# Nanobody replacements against a bacterial M67 family peptidase

The surface this nanobody covers on the bacterial M67 family peptidase is largely hydrophobic, built from helices, neighbouring loops and a little strand, with some polar and charged side chains mixed in. All structures and binding outcomes here are computational estimates, and none has been measured.

Target sequence: MKNETLTLAAHLIEAMIEHARNELPNECCGVLIGRYGVFERAIPITSIHPSPDSYFMSPEEQIEIFTELGKSGESFLGIYHSHPDGPAFPSGMDLKLAFHPEAVYLIISLKDRNHPEVRAYRIERENLSEILINTTAG

Starting nanobody: QVQLVESGGGLVQPRGSLRLSCAASGFTEGFLAMSWYRQAPGKEREMVSTIFIGDGRTNYSDSVKGRFTISRDNAKNTVYLHMNSLKPEDTAVYYCNALLNFYFPWGQGTQVTVSS

Here is the predicted structure of the unmutated complex.
């Protein structure tokens, strides 16, 4: 059986984990962008109304990023957020907010602060499948 | 899913007024902003006004400042565009949209025509 895999450079994972740590005790959020399906950048986004169990991406920052993607030719590839005290698994609300079946949804769990867990998913109409992360040097 | 339905367009004389409505249904709890855009024949779609759900701030394009007002009725999940002092250059199809987590659903549009 072939499992779906996702290739991510280590520095992107490290940046997302650092962002998640810096936002404790609240959830962090951001987006992954790149070209030709290759993940190139993880962009942190301000969560308005900070909360330990939800996030709300700044609408101004979303509009700014969307505009820059149109100019640069880069594509929106995924969304990441953190669970300070929960598992690296989508909540019911995460499933309802997943409007992009072609996107990757990454969740960083800091439930164990010393051993962050990062997992990735495809989500379509609340159907969930896990994507295995293949981390590359870089 | 999210659906947006615009209404209230029509034919109006210069210096007249109209109120557009955009009714939202489906999953509206995740809305971060709601906006009005317009597209005149042969022109690109342009932002008219935005209301931000979190703090209620509003933005307007320079071409409509002082003439148009955006407001929102949270209980009805409805946003309004009050258009006053209408000019022929305001003639366009007006579109409502909402912003969620990089999801940007649009309504089908409502025609506003300001006679010359």
């Amino acid at each position: 059986m072939k499992n779906e895999t996702l290739t991510l450079a280590a520095h992107l994972i490290e940046a997302m984990i650092e962002h998640a740590r810096n936002e404790l005790p609240n959830e962090c959020c951001g987006v992954l962008i790149g070209r030709y399906g290759v993940f190139e950048r993880a962009i942190p986004i301000t969560s308005i109304h900070p909360s330990p169990d939800s996030y709300f991406m700044s609408p101004e920052e979303q509009i700014e990023i969307f505009t820059e993607l149109g100019k640069s030719g880069e594509s929106f590839l995924g969304i990441y957020h953190s669970h300070p005290d929960g598992p690296a698994f989508p909540s019911g609300m995460d499933l309802k907010l997943a409007f992009h079946p072609e996107a990757v949804y990454l969740i960083i769990s800091l439930k164990d602060r010393n051993h962050p867990e990062v997992r990735a998913y495809r989500i379509e109409r609340e159907n969930l499948s896990e994507i295995l992360i293949n981390t590359t040097a870089g | 899913q999210v659906q947006l339905v615009e209404s209230g367009g029509g034919l109006v004389q210069p210096r007249g007024s109209l109120r557009l409505s955009c009714a939202a249904s489906g999953f509206t709890e995740g809305f971060l902003a709601m906006s009005w855009y317009r597209q005149a024949p042969g022109k690109e779609r342009e932002m008219v006004s935005t209301i931000f759900i979190g703090d209620g701030r509003t933005n307007y394009s320079d071409s409509v400042k002082g003439r148009f007002t955006i407001s929102r009725d949270n209980a009805k999940n409805t946003v309004y565009l009050h258009m006053n002092s209408l000019k022929p250059e305001d003639t366009a199809v007006y579109y409502c949209n909402a912003l969620l987590n990089f999801y940007f659903p649009w309504g089908q549009g409502t025609q506003v025509t300001v006679s010359s």

Numbering runs sequentially along each chain and follows no antibody scheme. Each variant makes one replacement in the template, meaning the best nanobody so far, and is compared with it.

## p.Tyr103Arg

In CDR3, binder Tyr103 rests against target Phe99. With arginine, the predicted effect is negative. No reliable binding pose emerges, so the loss of aromatic packing is only a possible explanation.

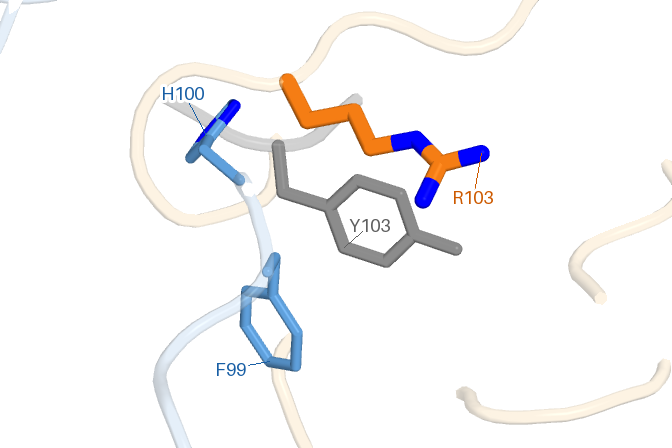
The p.Tyr103Arg site with target Phe99 and His100, showing the old side chain in gray, the new one in orange and target residues in blue. Here and below, any dashes link polar atoms that lie close in one sampled model; the text follows the consensus of the predictions, so the two can differ.

## p.Tyr103Trp

This variant puts a larger ring in place of the same tyrosine beside target Phe99. The predicted effect is neutral, so tyrosine stays. Tryptophan keeps that contact and adds packing and a backbone hydrogen bond with target His100, suggesting room for another aromatic.

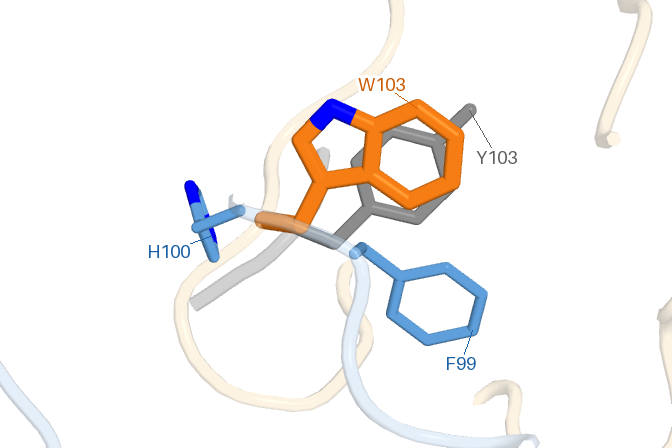
Binder p.Tyr103Trp beside target Phe99 and His100.

## p.Asn101Lys

Binder Asn101, also in CDR3, makes a backbone hydrogen bond to target His100. Lysine has a negative predicted effect. The complex cannot be modelled with confidence, but a charge may be poorly suited to these mostly nonpolar surroundings.

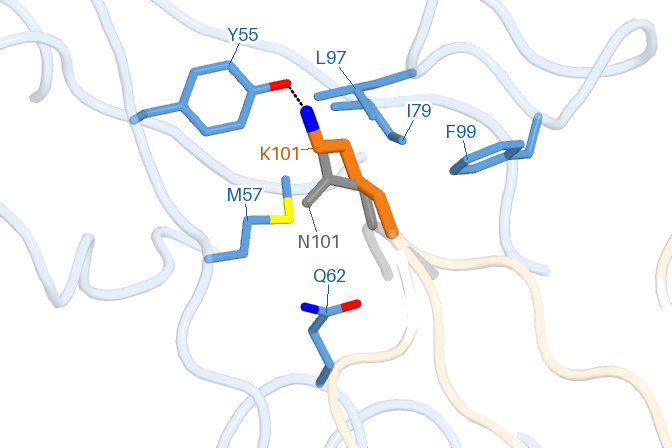
Binder p.Asn101Lys with target residues including Tyr55, Met57 and Leu97.

## p.Leu32Gln

In CDR1, binder Leu32 lies against target Phe56 and Pro59. The predicted effect of glutamine is strongly positive, and it enters the template. Gln32 preserves that packing and adds a hydrogen bond to target Gln62. Its amide probably satisfies a polar group that leucine's side chain cannot.

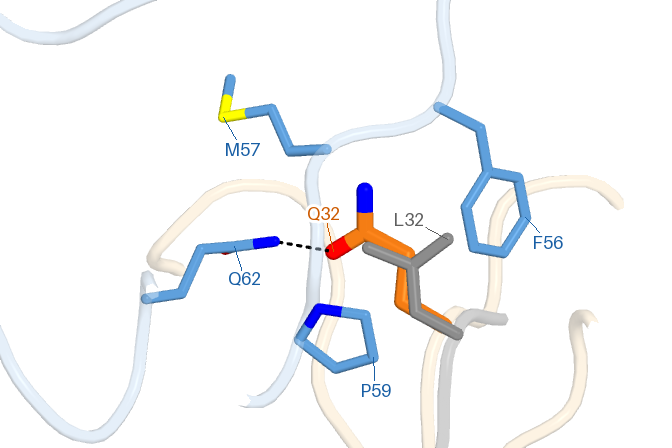
Binder p.Leu32Gln with target Phe56, Met57, Pro59 and Gln62.

## p.Leu99Phe

Binder Leu99 in CDR3 fits against target Pro59, Gln62 and Ile63, all helical residues. Phenylalanine brings a large negative predicted effect. The ring still touches target Pro59 and Ile63 but loses Gln62, perhaps because a flat side chain fits less closely than a branched one.

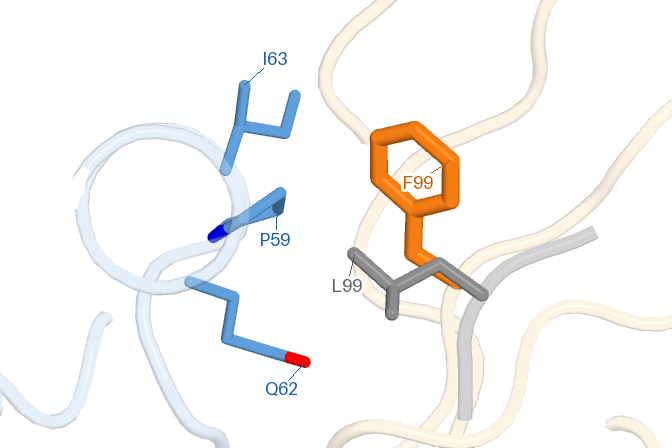
Binder p.Leu99Phe against target Pro59, Gln62 and Ile63.

## p.Leu99Trp

Here tryptophan replaces the leucine that contacts target Pro59, Gln62 and Ile63. The predicted effect is strongly negative. Contact with target Pro59 disappears, and binder Asn101 leaves target Met57. Both aromatics give up part of leucine's footprint, which suggests a space with strict shape requirements.

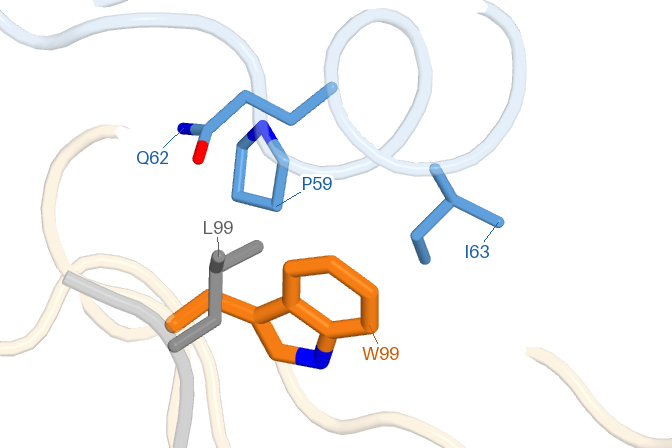
Binder p.Leu99Trp against target Pro59, Gln62 and Ile63.

## p.Asn101Trp

In the current template, binder Asn101 touches target Met57 and bonds through its backbone to target His100. Tryptophan is neutral in predicted effect and is not kept. It retains the bond and spreads over target Tyr55, Phe56, Met57, Leu97 and Phe99. Among other shifts, binder Phe102 gains target Leu69 but loses Ile45 and Met57, so gains and losses may cancel.

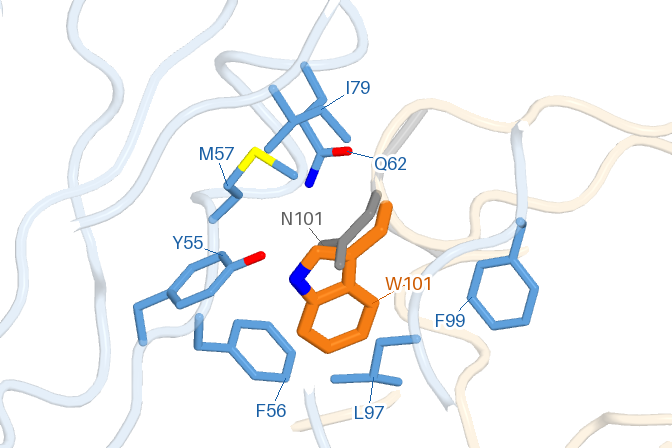
Binder p.Asn101Trp among target residues including Tyr55, Phe56, Met57, Leu97 and Phe99.

## p.Phe27Ile

Binder Phe27 in CDR1 covers target Met93, Lys96, Leu97 and Phe99. For isoleucine the predicted effect is positive, and Ile27 joins Gln32 in the template.

Isoleucine only grazes target Phe99, so local contacts do not explain the gain. Elsewhere, binder Phe52, Phe102 and Phe104 reach target Ile63, Leu69 and Gln62 respectively, although binder Asn101 loses its Met57 and His100 contacts. The smaller side chain may let the nanobody settle better against the helical face.

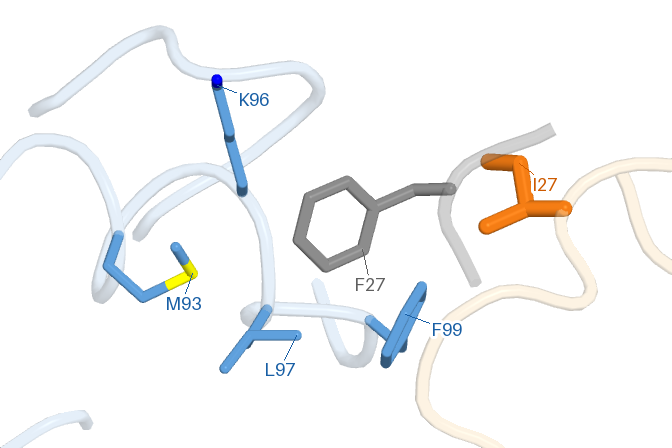
Binder p.Phe27Ile with target Met93, Lys96, Leu97 and Phe99.

## p.Phe104Tyr

This replacement adds a hydroxyl to binder Phe104, a CDR3 ring touching target Gln62, Ile63 and Phe66. Its predicted effect is negative. Tyrosine keeps only target Phe66, which binder Trp106 no longer reaches. The hydroxyl may be hard to bury, and a new salt bridge from binder Glu29 to target Lys96 apparently cannot compensate.

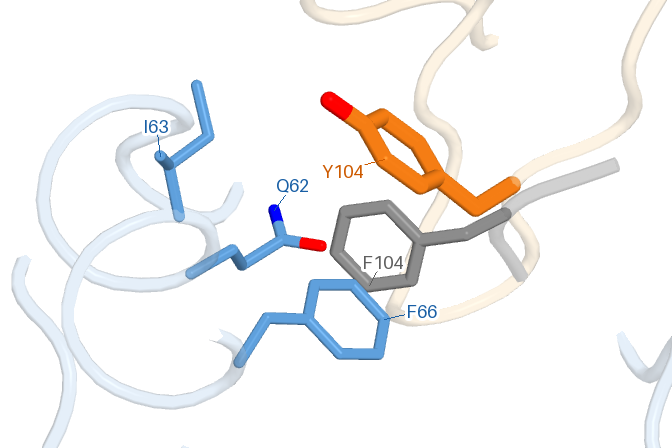
Binder p.Phe104Tyr with target Gln62, Ile63 and Phe66.

## p.Leu100Val

Binder Leu100 in CDR3 leans on target Phe99. Shortening it to valine gives a negative predicted effect. That contact survives, but binder Gln32, Phe52 and Phe102 lose target Pro59, Ile63 and Leu69 respectively. Despite new contacts elsewhere, the nanobody seems to sit less well.

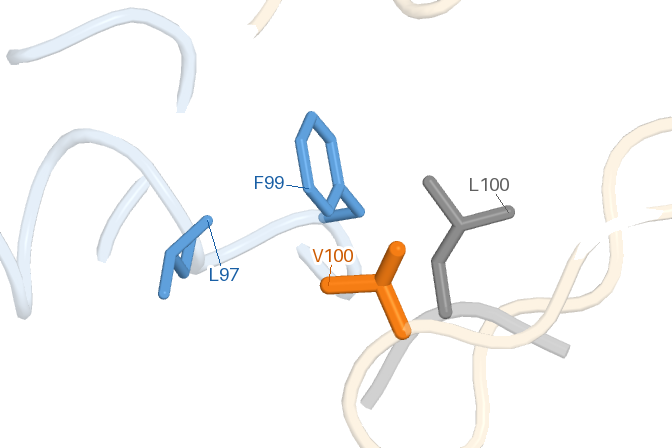
Binder p.Leu100Val near target Leu97 and Phe99.

## p.Ala33Glu

Binder Ala33 in CDR1 just brushes target Ile63. With glutamate, the predicted effect is negative. The new side chain only skims target Pro59 and Ile63, while binder Gln32, Phe52 and Phe102 each lose some packing. A carboxylate without a partner probably suits this nonpolar spot poorly.

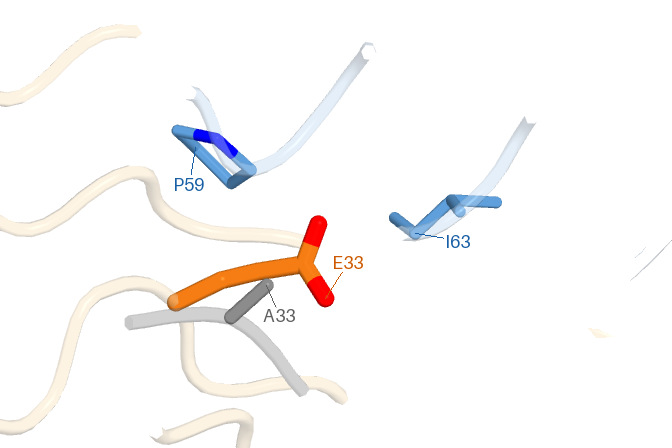
Binder p.Ala33Glu near target Pro59 and Ile63.

## p.Phe52Ala

In CDR2, binder Phe52 spans target Pro59, Glu60 and Ile63. Trimming it to alanine has a strongly negative predicted effect. Alanine scarcely reaches target Pro59, and binder Phe104 loses target Gln62 and Ile63. The ring likely both covers the helix and steadies the surrounding interface.

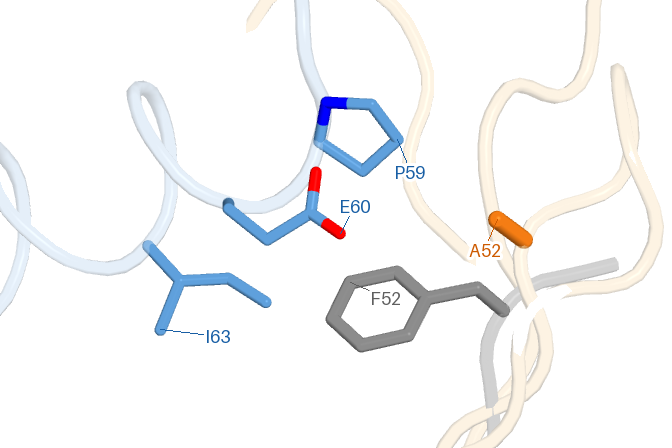
Binder p.Phe52Ala with target Pro59, Glu60 and Ile63.

## p.Leu100Tyr

Tyrosine now takes the place of binder Leu100 on target Phe99. The predicted effect is negative. The ring additionally reaches target Leu97, but binder Phe52, Phe102 and Phe104 lose the contacts they gained with p.Phe27Ile. Since valine also disturbs that packing, leucine's size and shape may help position the nanobody.

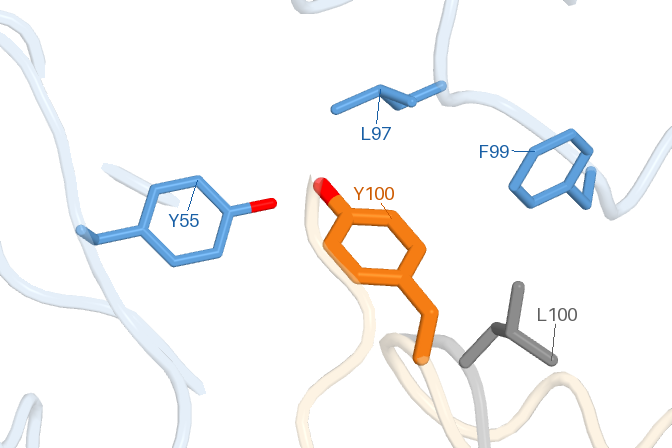
Binder p.Leu100Tyr with target Tyr55, Leu97 and Phe99.

## p.Gly30Phe

Binder Gly30 in CDR1 has no consistent contact with the target. Phenylalanine produces a positive predicted effect and is carried forward. Its ring lies on target Leu97 and Phe99, and binder Ile27 now sits more firmly against Phe99. The likely benefit is extra hydrophobic burial without sacrificing existing contacts.

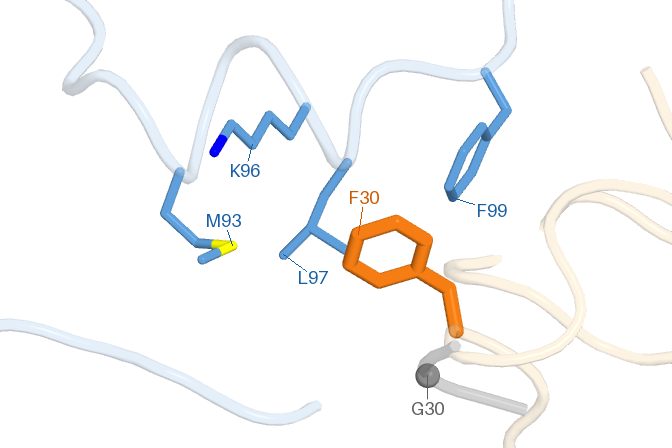
Binder p.Gly30Phe with target Met93, Lys96, Leu97 and Phe99.

## p.Thr50Phe

Binder Thr50 in CDR2 makes only glancing contact with target Ile63. The predicted effect of phenylalanine here is negative. The new ring engages Ile63 while binder Phe52 loses it, suggesting that the rings compete for the same surface.

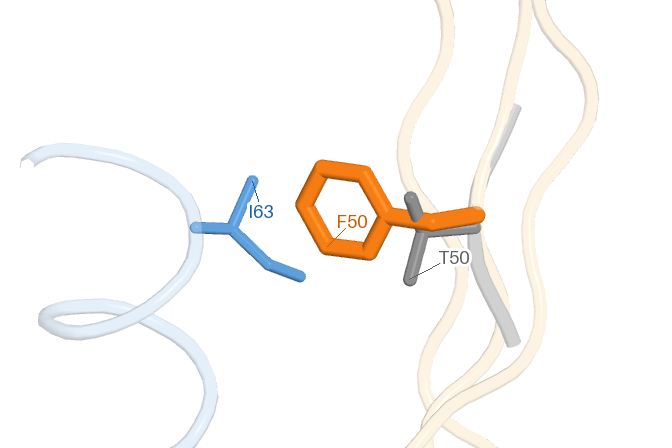
Binder p.Thr50Phe beside target Ile63.

## p.Tyr103Val

Binder Tyr103 now contacts target Phe99 and His100, with a backbone hydrogen bond to the latter. For valine, the predicted effect is negative. It touches both residues, but the backbone bond disappears, as does a hydrogen bond from binder Asn101 to target Tyr55. Branching close to the backbone may distort CDR3.

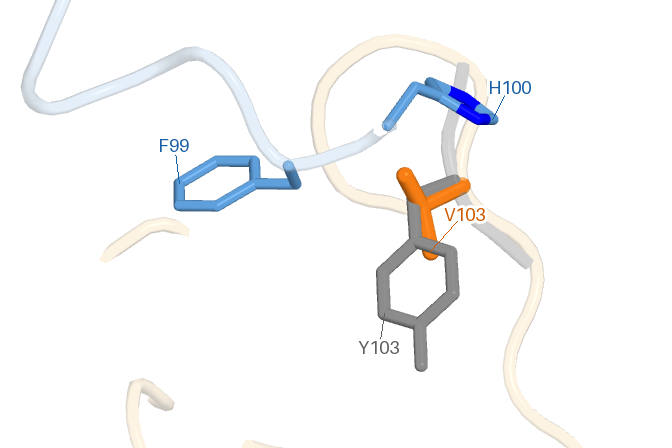
Binder p.Tyr103Val beside target Phe99 and His100.

## p.Tyr103Phe

This variant removes the hydroxyl from binder Tyr103, whose ring meets target Phe99 and His100. The predicted effect is neutral, and the template keeps tyrosine. Phenylalanine preserves the packing and the backbone bond, so the ring appears to matter more than the hydroxyl.

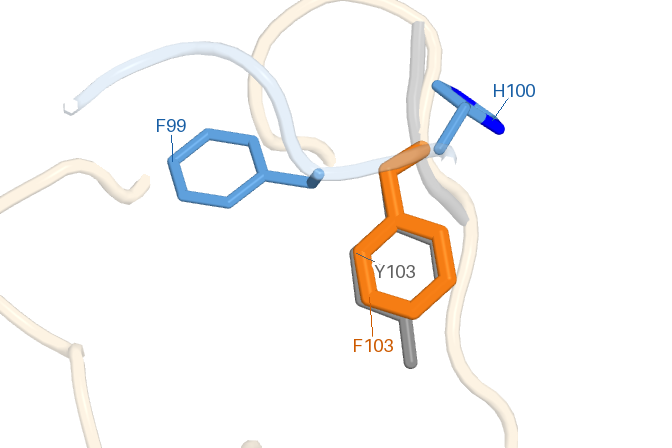
Binder p.Tyr103Phe beside target Phe99 and His100.

## The resulting nanobody

The best design combines p.Phe27Ile, p.Gly30Phe and p.Leu32Gln, all in CDR1. Relative to the start, the predicted effect is strongly positive, and the interface is modelled with confidence.

Final sequence: QVQLVESGGGLVQPRGSLRLSCAASGITEFFQAMSWYRQAPGKEREMVSTIFIGDGRTNYSDSVKGRFTISRDNAKNTVYLHMNSLKPEDTAVYYCNALLNFYFPWGQGTQVTVSS

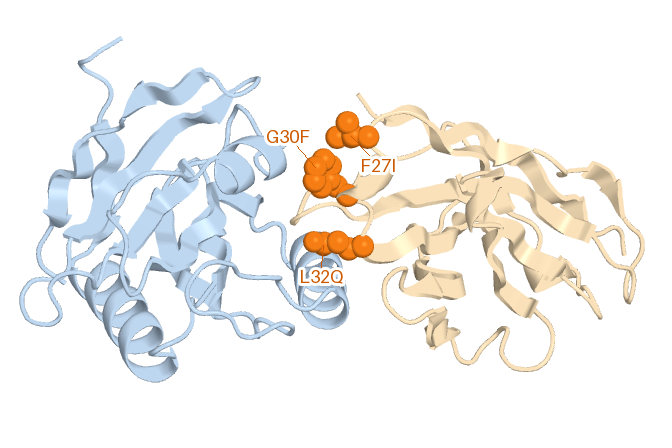
The whole final complex, with the target in pale blue, the binder in pale orange and side chains that differ from the start as orange spheres.

## What this target wants from a binder

On the helical face from target Pro59 to Leu69, the predictions favor closely fitted hydrophobic side chains: binder Phe52, Leu99 and Phe104. They also favor an amide at binder position 32 to pair with target Gln62. Binder Phe102 reaches target Val31, Ile65, Leu69 and Phe76, binder Trp106 touches target Phe66, and binder Arg57 forms a salt bridge with target Glu60, though no variant tests these positions.

Around target Leu97, Phe99 and His100, the favored binder residues are isoleucine at 27, phenylalanine at 30, leucine at 100 and an aromatic at 103. Binder position 101 accepts asparagine or tryptophan.

The predictions argue against the charged binder residues tried at 33, 101 and 103, rings at 50, 99 and 100, valine at 100 or 103, alanine at 52 and a hydroxyl at 104. Overall, they favor added contacts that leave the packing on the helical face intact.